# Editing a minibinder against an AbiJ N-terminal domain-containing protein

The target is an AbiJ N-terminal domain-containing protein from Gammaproteobacteria.

Target sequence: MQEHQQKIYALRKRIVAIEGFDQADWITIGDATDCQHIIENHPRLLRALNFGDPDYPSAVGDVLKSMFTYHRNSLDDVTYFLDINHPLTNNVSVSTAPTESTKSIVFTPNIFQIPGTEVESDLVSIMMPFAGFDDVHQGIVRACEQAGYRCQRADDIWEHSTILQDIFSLIYRSKIIIADFSGRNPNVMYEVGIAHTLGKIVIVVAH

Starting binder sequence: GLEELEELWERMDEAEERFVEENNALALEYIAILPTATGEDYEQYVADWEAVLQAYDAEKNALWDRWFAVGDEVDANN

In silico complex, binder last:
Amino acid sequence: MQEHQQKIYALRKRIVAIEGFDQADWITIGDATDCQHIIENHPRLLRALNFGDPDYPSAVGDVLKSMFTYHRNSLDDVTYFLDINHPLTNNVSVSTAPTESTKSIVFTPNIFQIPGTEVESDLVSIMMPFAGFDDVHQGIVRACEQAGYRCQRADDIWEHSTILQDIFSLIYRSKIIIADFSGRNPNVMYEVGIAHTLGKIVIVVAH
Amino acid sequence: GLEELEELWERMDEAEERFVEENNALALEYIAILPTATGEDYEQYVADWEAVLQAYDAEKNALWDRWFAVGDEVDANN
């Protein structure tokens, strides 16, 4: 068994066994590992955790594997987080260490302003990470252009925007959205929902 | 044992590769009919894509379940 596989086995076993391991712990791991998109938008992880579904252990394994593929150091960073925040029960002296936990829960409804811009009837917007553009995606772009559409990459907005209104405005003015499902990018799941609400065609690609 | 863990890991990678191939094939098929595509054509594309995704998720979950179960057996025997 390769080293990263051994780490995934051990981390999954440890995480699933931690009493009180919650969504806030996962969000903090995402921030610490720069894997927020993998954790927060995994289709099963947080839902299975919150509802106690039987596929949670598999979702944990899947997320850890995806995190390692995205950032080779992520498994070590998860271990470091667990050692600090959920230390293994050992021969610990009567602990005077504070059990202070910093809790933060931020839930606000998103209110999108309808842009004053016109819908561009020939515009295909490509919602994908800058680094994810390969031969398959180029083939899809060429096919869309042959069908008479104009393709525009949204990577500048996606990679540098912290404002969901800018993403919403781009979807609103587009005719077609091409969404990259690789790594379960968090923007993809949210963008598909927005696009379908607005009656847009969404074409999903992967690599 | 350890051989089965490695085989199951390879099958997880193969399942992902098959998902990528099937997903992109559906995308290309729908793009090819875009100039004449109807709303029903789009609905069919979405349904086919959801079926591909569901099959992949189910296969991946089953492989993870088995991988961890075999891992537990290996761990218990050592």

All structures and effects described here come from computation, and none has been measured in an experiment.

1. The first mutant combines L5W and N23T on the binder's helix 1. L5 rests against target M1, and N23 hydrogen-bonds to the backbone of target V204. The mutant ranks higher than the start and becomes the current lead. W5 spreads across target M1, Q5, Q6 and Y9, while T23 trades the hydrogen bond for contact with target V204, V205 and A206. Broader surface burial may explain the gain, though neither edit can be credited alone.

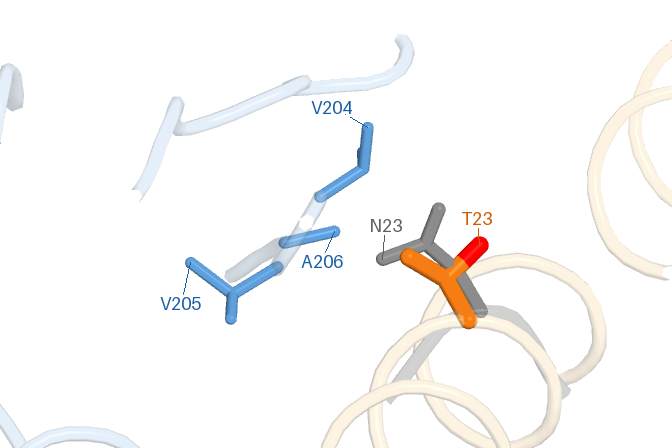
N23T beside target V204, V205 and A206, with the old side chain gray, the new one orange and target residues blue. Dashes in these pictures mark polar contacts in a single prediction; some don't hold up in repeat predictions, and the text doesn't count them.

2. L2F changes a leucine near the start of helix 1 that only grazes target M1. The edit is predicted to be harmless but no improvement, so the current lead stays. Phenylalanine grazes the same residue, apparently finding no extra surface for its ring.

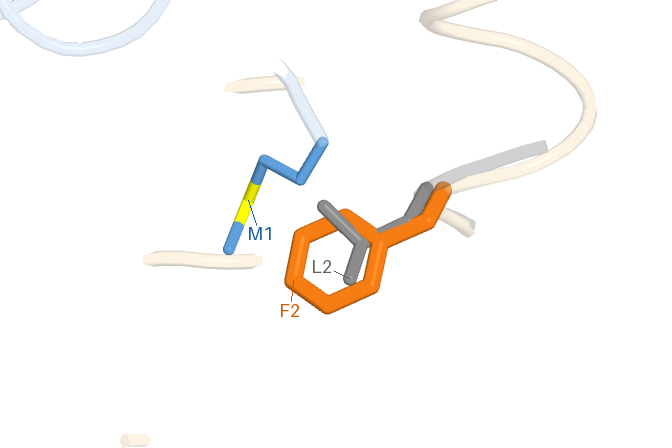
L2F beside target M1.

3. L2M replaces the same leucine, again starting from its faint contact with target M1. Predicted affinity holds steady, and L2 is kept. Methionine reaches target Q2, but this peripheral contact seems to add little.

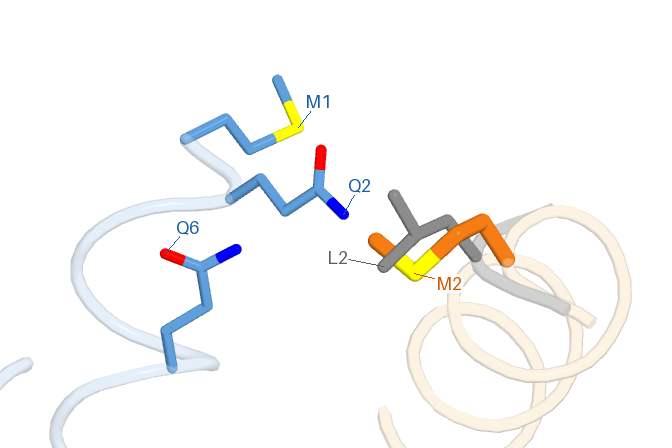
L2M with target M1, Q2 and Q6.

4. N24G removes a helix 1 side chain that hydrogen-bonds to the backbone of target A206. Predicted affinity falls, and the edit is dropped. Glycine makes no lasting target contact, and neighboring binder T23 loses target V204 and V205. The lost contacts and glycine's tendency to loosen helices are both plausible causes.

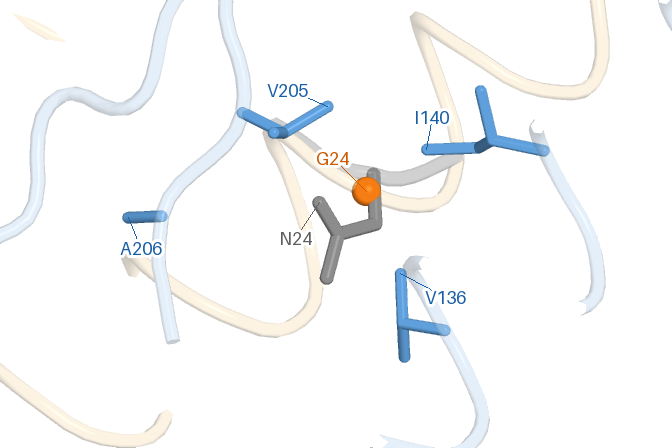
N24G with target V136, I140, V205 and A206.

5. L28Y on helix 1 comes with Y45F on helix 2. L28 touches target I140, while Y45 lies against target I203 and hydrogen-bonds to the backbone of target V204. The pair is expected to hurt and is not kept. Y28 meets target G139 and A143 instead, and F45 retains target I203 but has no hydroxyl for the hydrogen bond. Either change could be responsible.

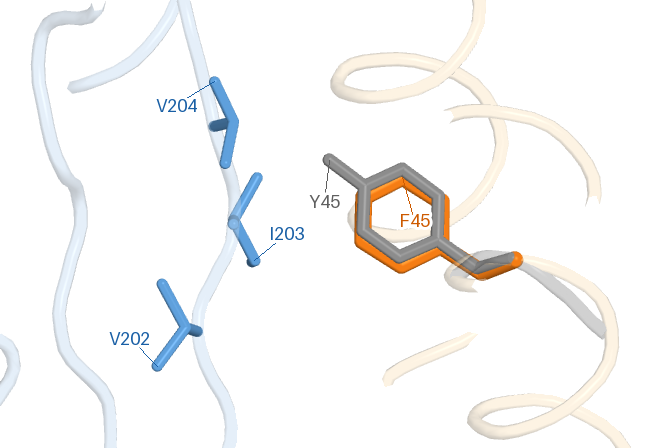
Y45F beside target V202, I203 and V204.

6. D57W puts tryptophan in the middle of helix 2, where aspartate has no consistent target partner. Predicted affinity rises, making this the current lead. W57 contacts target H42, R44, D55, S58, A59 and D62 and hydrogen-bonds to that D55. Binder M12 and L53 also gain target K65 and P43, respectively. The large ring probably fills unused space, and removing a negative charge near two target aspartates may help too.

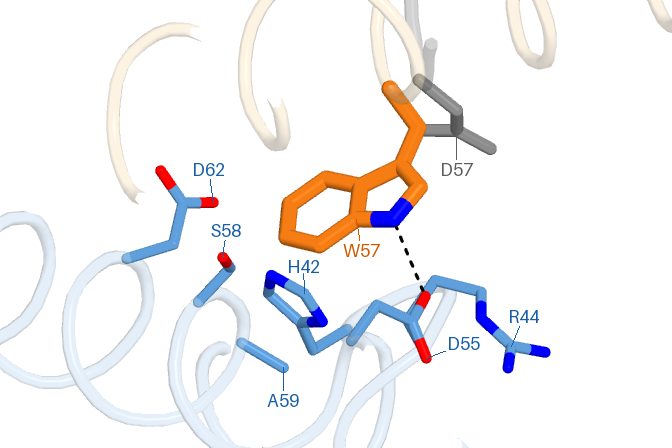
D57W among target H42, R44, D55, S58, A59 and D62.

7. L28E places a charge on helix 1 where leucine touches target I140. The edit is predicted to be tolerated, without displacing the current lead. Glutamate only brushes that isoleucine, so the leucine's contact appears dispensable. This points tentatively to Y45F in mutant 5, although a bulky Y28 could have its own cost.

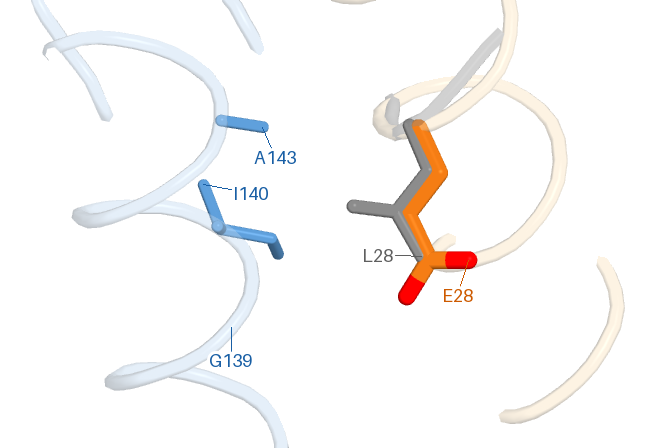
L28E with target G139, I140 and A143.

8. This mutant pairs N24V with W64H. N24 bonds to the backbone of target A206, while W64 on helix 2 sits against target I8, S58, G61, D62 and K65, hydrogen-bonding to the aspartate. It ranks far lower and is discarded. V24 touches target V136 but loses its hydrogen bond. H64 keeps target S58 and G61 and bonds to target R12, giving up the other partners. Histidine is probably too small to cover this patch, though N24V may share the blame.

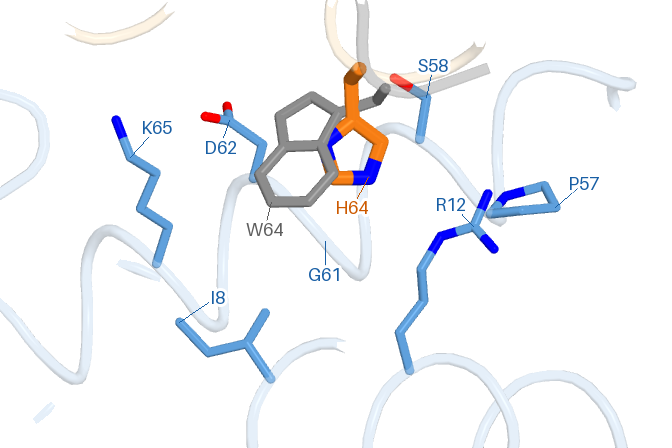
W64H among target I8, R12, S58, G61, D62 and K65.

9. E6Y and Y56F alter one residue on each helix. E6 hydrogen-bonds to target Q5, and Y56 just reaches target D62. Together they are predicted to be harmful, and neither is kept. Y6 leans on target Q2 and Q5 without the hydrogen bond, and F56 has no stable partner. Binder W5 also loses target Y9, and binder L53 loses target P43. The new ring contacts apparently fail to repay these losses.

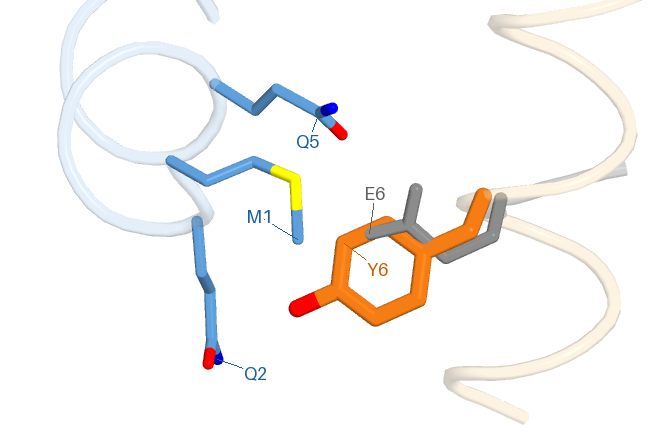
E6Y beside target M1, Q2 and Q5.

10. W5L restores the starting leucine, alongside V20Y on the same helix. In the current lead, W5 touches target M1 and Y9, and V20 touches target A206 and H207. The ranking is about level, so the current lead stands. L5 keeps only target M1, while Y20 has the same partners as valine. Either W5 is not essential or the two edits offset each other.

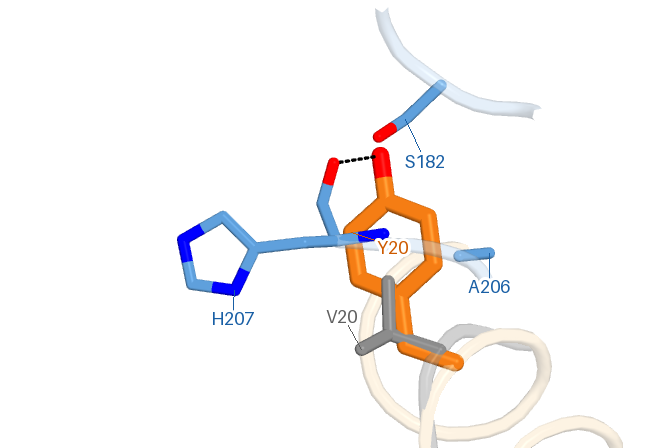
V20Y with target S182, A206 and H207.

11. L34F enlarges a residue at the end of helix 1 that meets target Y149 and I176. Predicted affinity is essentially unchanged, and leucine stays. F34 contacts target C144 and I203 instead, while binder Y30 loses target I201. This looks like an even exchange of hydrophobic contacts.

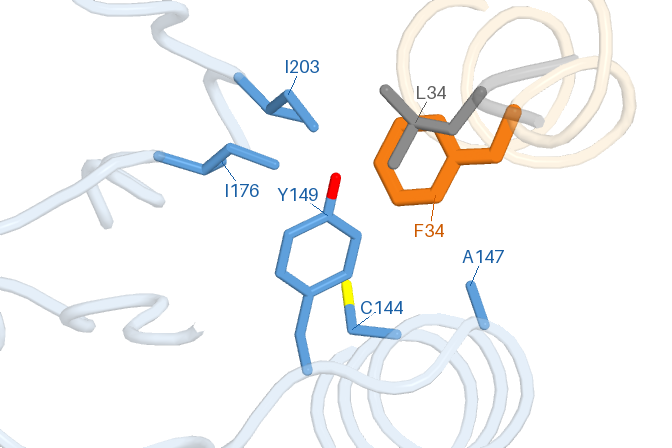
L34F among target C144, Y149, I176 and I203.

12. V20A and A27I shrink one helix 1 side chain and enlarge another. V20 rests on target A206 and H207, and A27 skims target I203, V204 and V205. The pair is predicted to be advantageous, giving a new current lead. The binder shifts on the target, leaving A20 without a regular partner and I27 just grazing target Y190. Binder W5 gains a hydrogen bond to target Q5, but binder T23 loses contacts and N24 loses its bond to the target backbone. These contacts do not readily explain the gain.

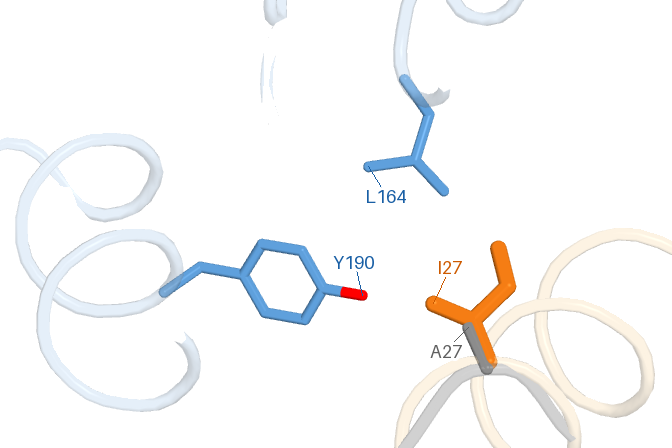
A27I with target L164 and Y190, the old binder laid onto the new pose.

13. E16I on helix 1 accompanies F68M on helix 2. E16 forms a salt bridge with target K65 while lying near the like-charged target D62, and F68 rests against target R12. Predicted affinity falls sharply, and both edits are dropped. In a shifted pose, I16 scarcely reaches target K65, while M68 touches target Y9, R12 and K13. Losing the salt bridge may outweigh any relief from repulsion, and a flat ring may suit the arginine better than methionine does.

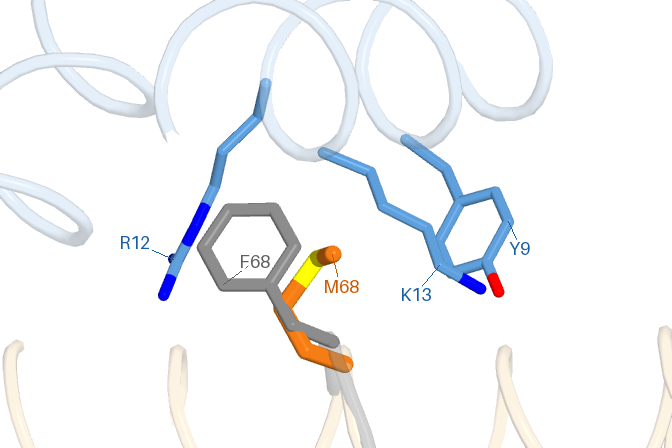
F68M with target Y9, R12 and K13, the old binder laid onto the new pose.

14. Y42W changes a helix 2 tyrosine that has no persistent target contact in the current lead. The mutant ranks about the same and is set aside. Tryptophan makes only glancing contact with target V202, probably too little to matter.

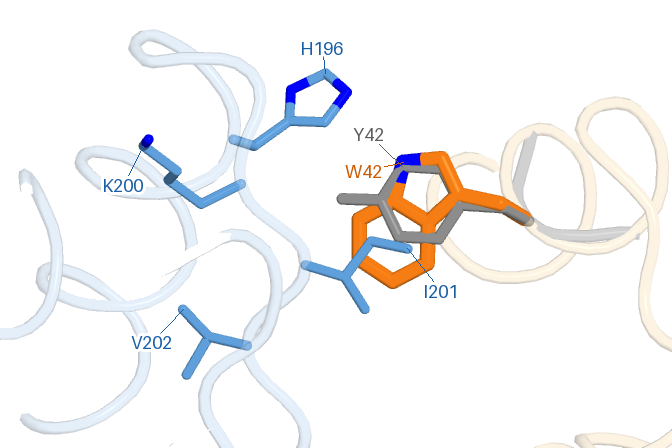
Y42W with target H196, K200, I201 and V202, the old binder laid onto the new pose.

15. W57H and W67Q replace two tryptophans on helix 2. W57 occupies the site formed by target H42, R44, D55, S58, A59 and D62, and W67 covers target Q5 and Y9. The combination is predicted to be severely damaging and is rejected. The binder moves, with H57 touching only target P43 and Q67 finding no steady partner. New contacts at binder I27, L34 and Y42 apparently cannot replace the lost aromatic surface, though the cost of each edit is unresolved.

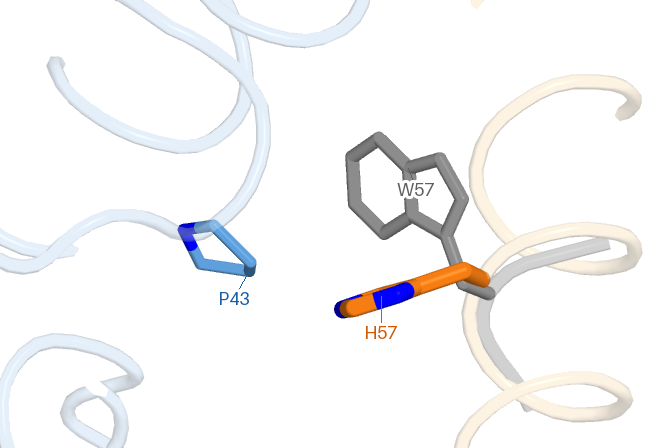
W57H beside target P43, the old binder laid onto the new pose.

16. W9N and W64K replace a tryptophan on each helix. W9 contacts target H4, Q5, I8 and K65, and W64 shares the latter two while also covering target S58, G61 and D62. This mutant ranks far below the current lead, which stays. Its placement on the target cannot be predicted reliably, so no new contacts can be described. The two rings plausibly form a joint anchor that these polar side chains cannot supply.

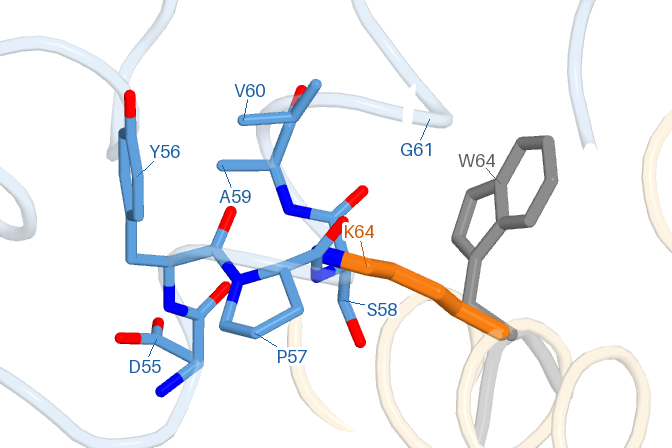
W64K near target D55 through G61, the mutant laid onto the earlier design's pose.

17. L2N puts a polar residue at the tip of helix 1, where leucine now lies against target M1. The edit is expected to make little difference and is not adopted. Asparagine only brushes that methionine. As with L2F and L2M, the position seems to contribute little.

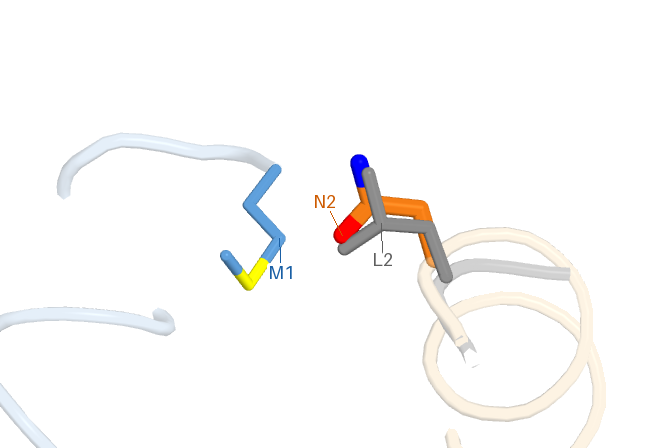
L2N beside target M1, the old binder laid onto the new pose.

18. W64L and F68V swap two helix 2 rings for smaller aliphatic side chains. W64 spans target I8, S58, G61, D62 and K65, and F68 meets target R12. Predicted affinity falls steeply, so the current lead is retained. The pose changes, and L64 keeps only target D62, without the hydrogen bond, while V68 still touches target R12. Hydrophobicity alone seems insufficient here, although the two edits cannot be separated.

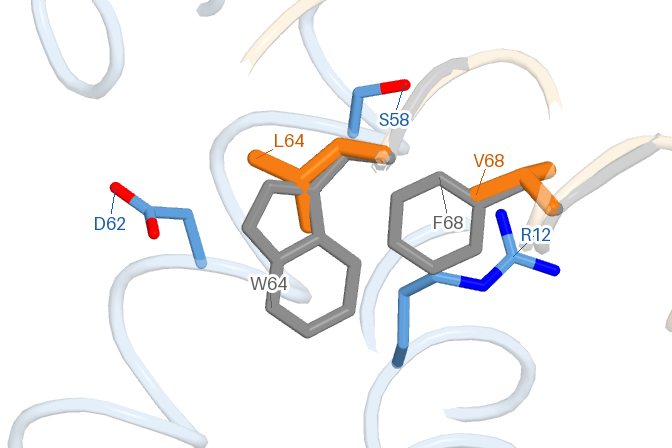
W64L and F68V with target R12, S58 and D62, the old binder laid onto the new pose.

The best design overall is mutant 12, which carries L5W, V20A, N23T, A27I and D57W. It ranks far higher than the start, and its interface is predicted with confidence.

Final binder sequence: GLEEWEELWERMDEAEERFAEETNALILEYIAILPTATGEDYEQYVADWEAVLQAYWAEKNALWDRWFAVGDEVDANN

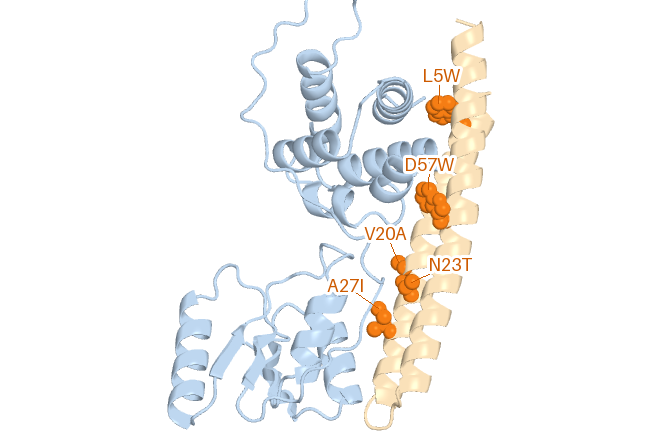
The whole final complex, with the target pale blue, the binder pale orange and side chains that differ from the start as orange spheres.

The predictions favor large aromatic side chains against the target's N-terminal helix and the helix bearing target D55 to K65. The clearest case is tryptophan at binder position 57, which is predicted to help on its own and combines broad contact with a hydrogen bond to target D55. Binder W9, W64, W67 and F68 extend this surface. Every mutant replacing any of them ranks far lower, though each carries two edits.

Around these rings, the models favor matched polar partners: binder E6 with target Q5, binder D13 and E16 with target K65, binder K60 with target D62, and binder D75 with target K13. Of these, only E6 and E16 are probed, both in paired edits. Binder I31 adds a hydrophobic contact with target F168, I194, T197 and L198, while binder positions 2, 34 and 42 tolerate the substitutions tried.

The predictions argue against shrinking the central rings or putting glycine at binder position 24 and, less certainly, against removing the polar groups of binder E6, E16 and Y45.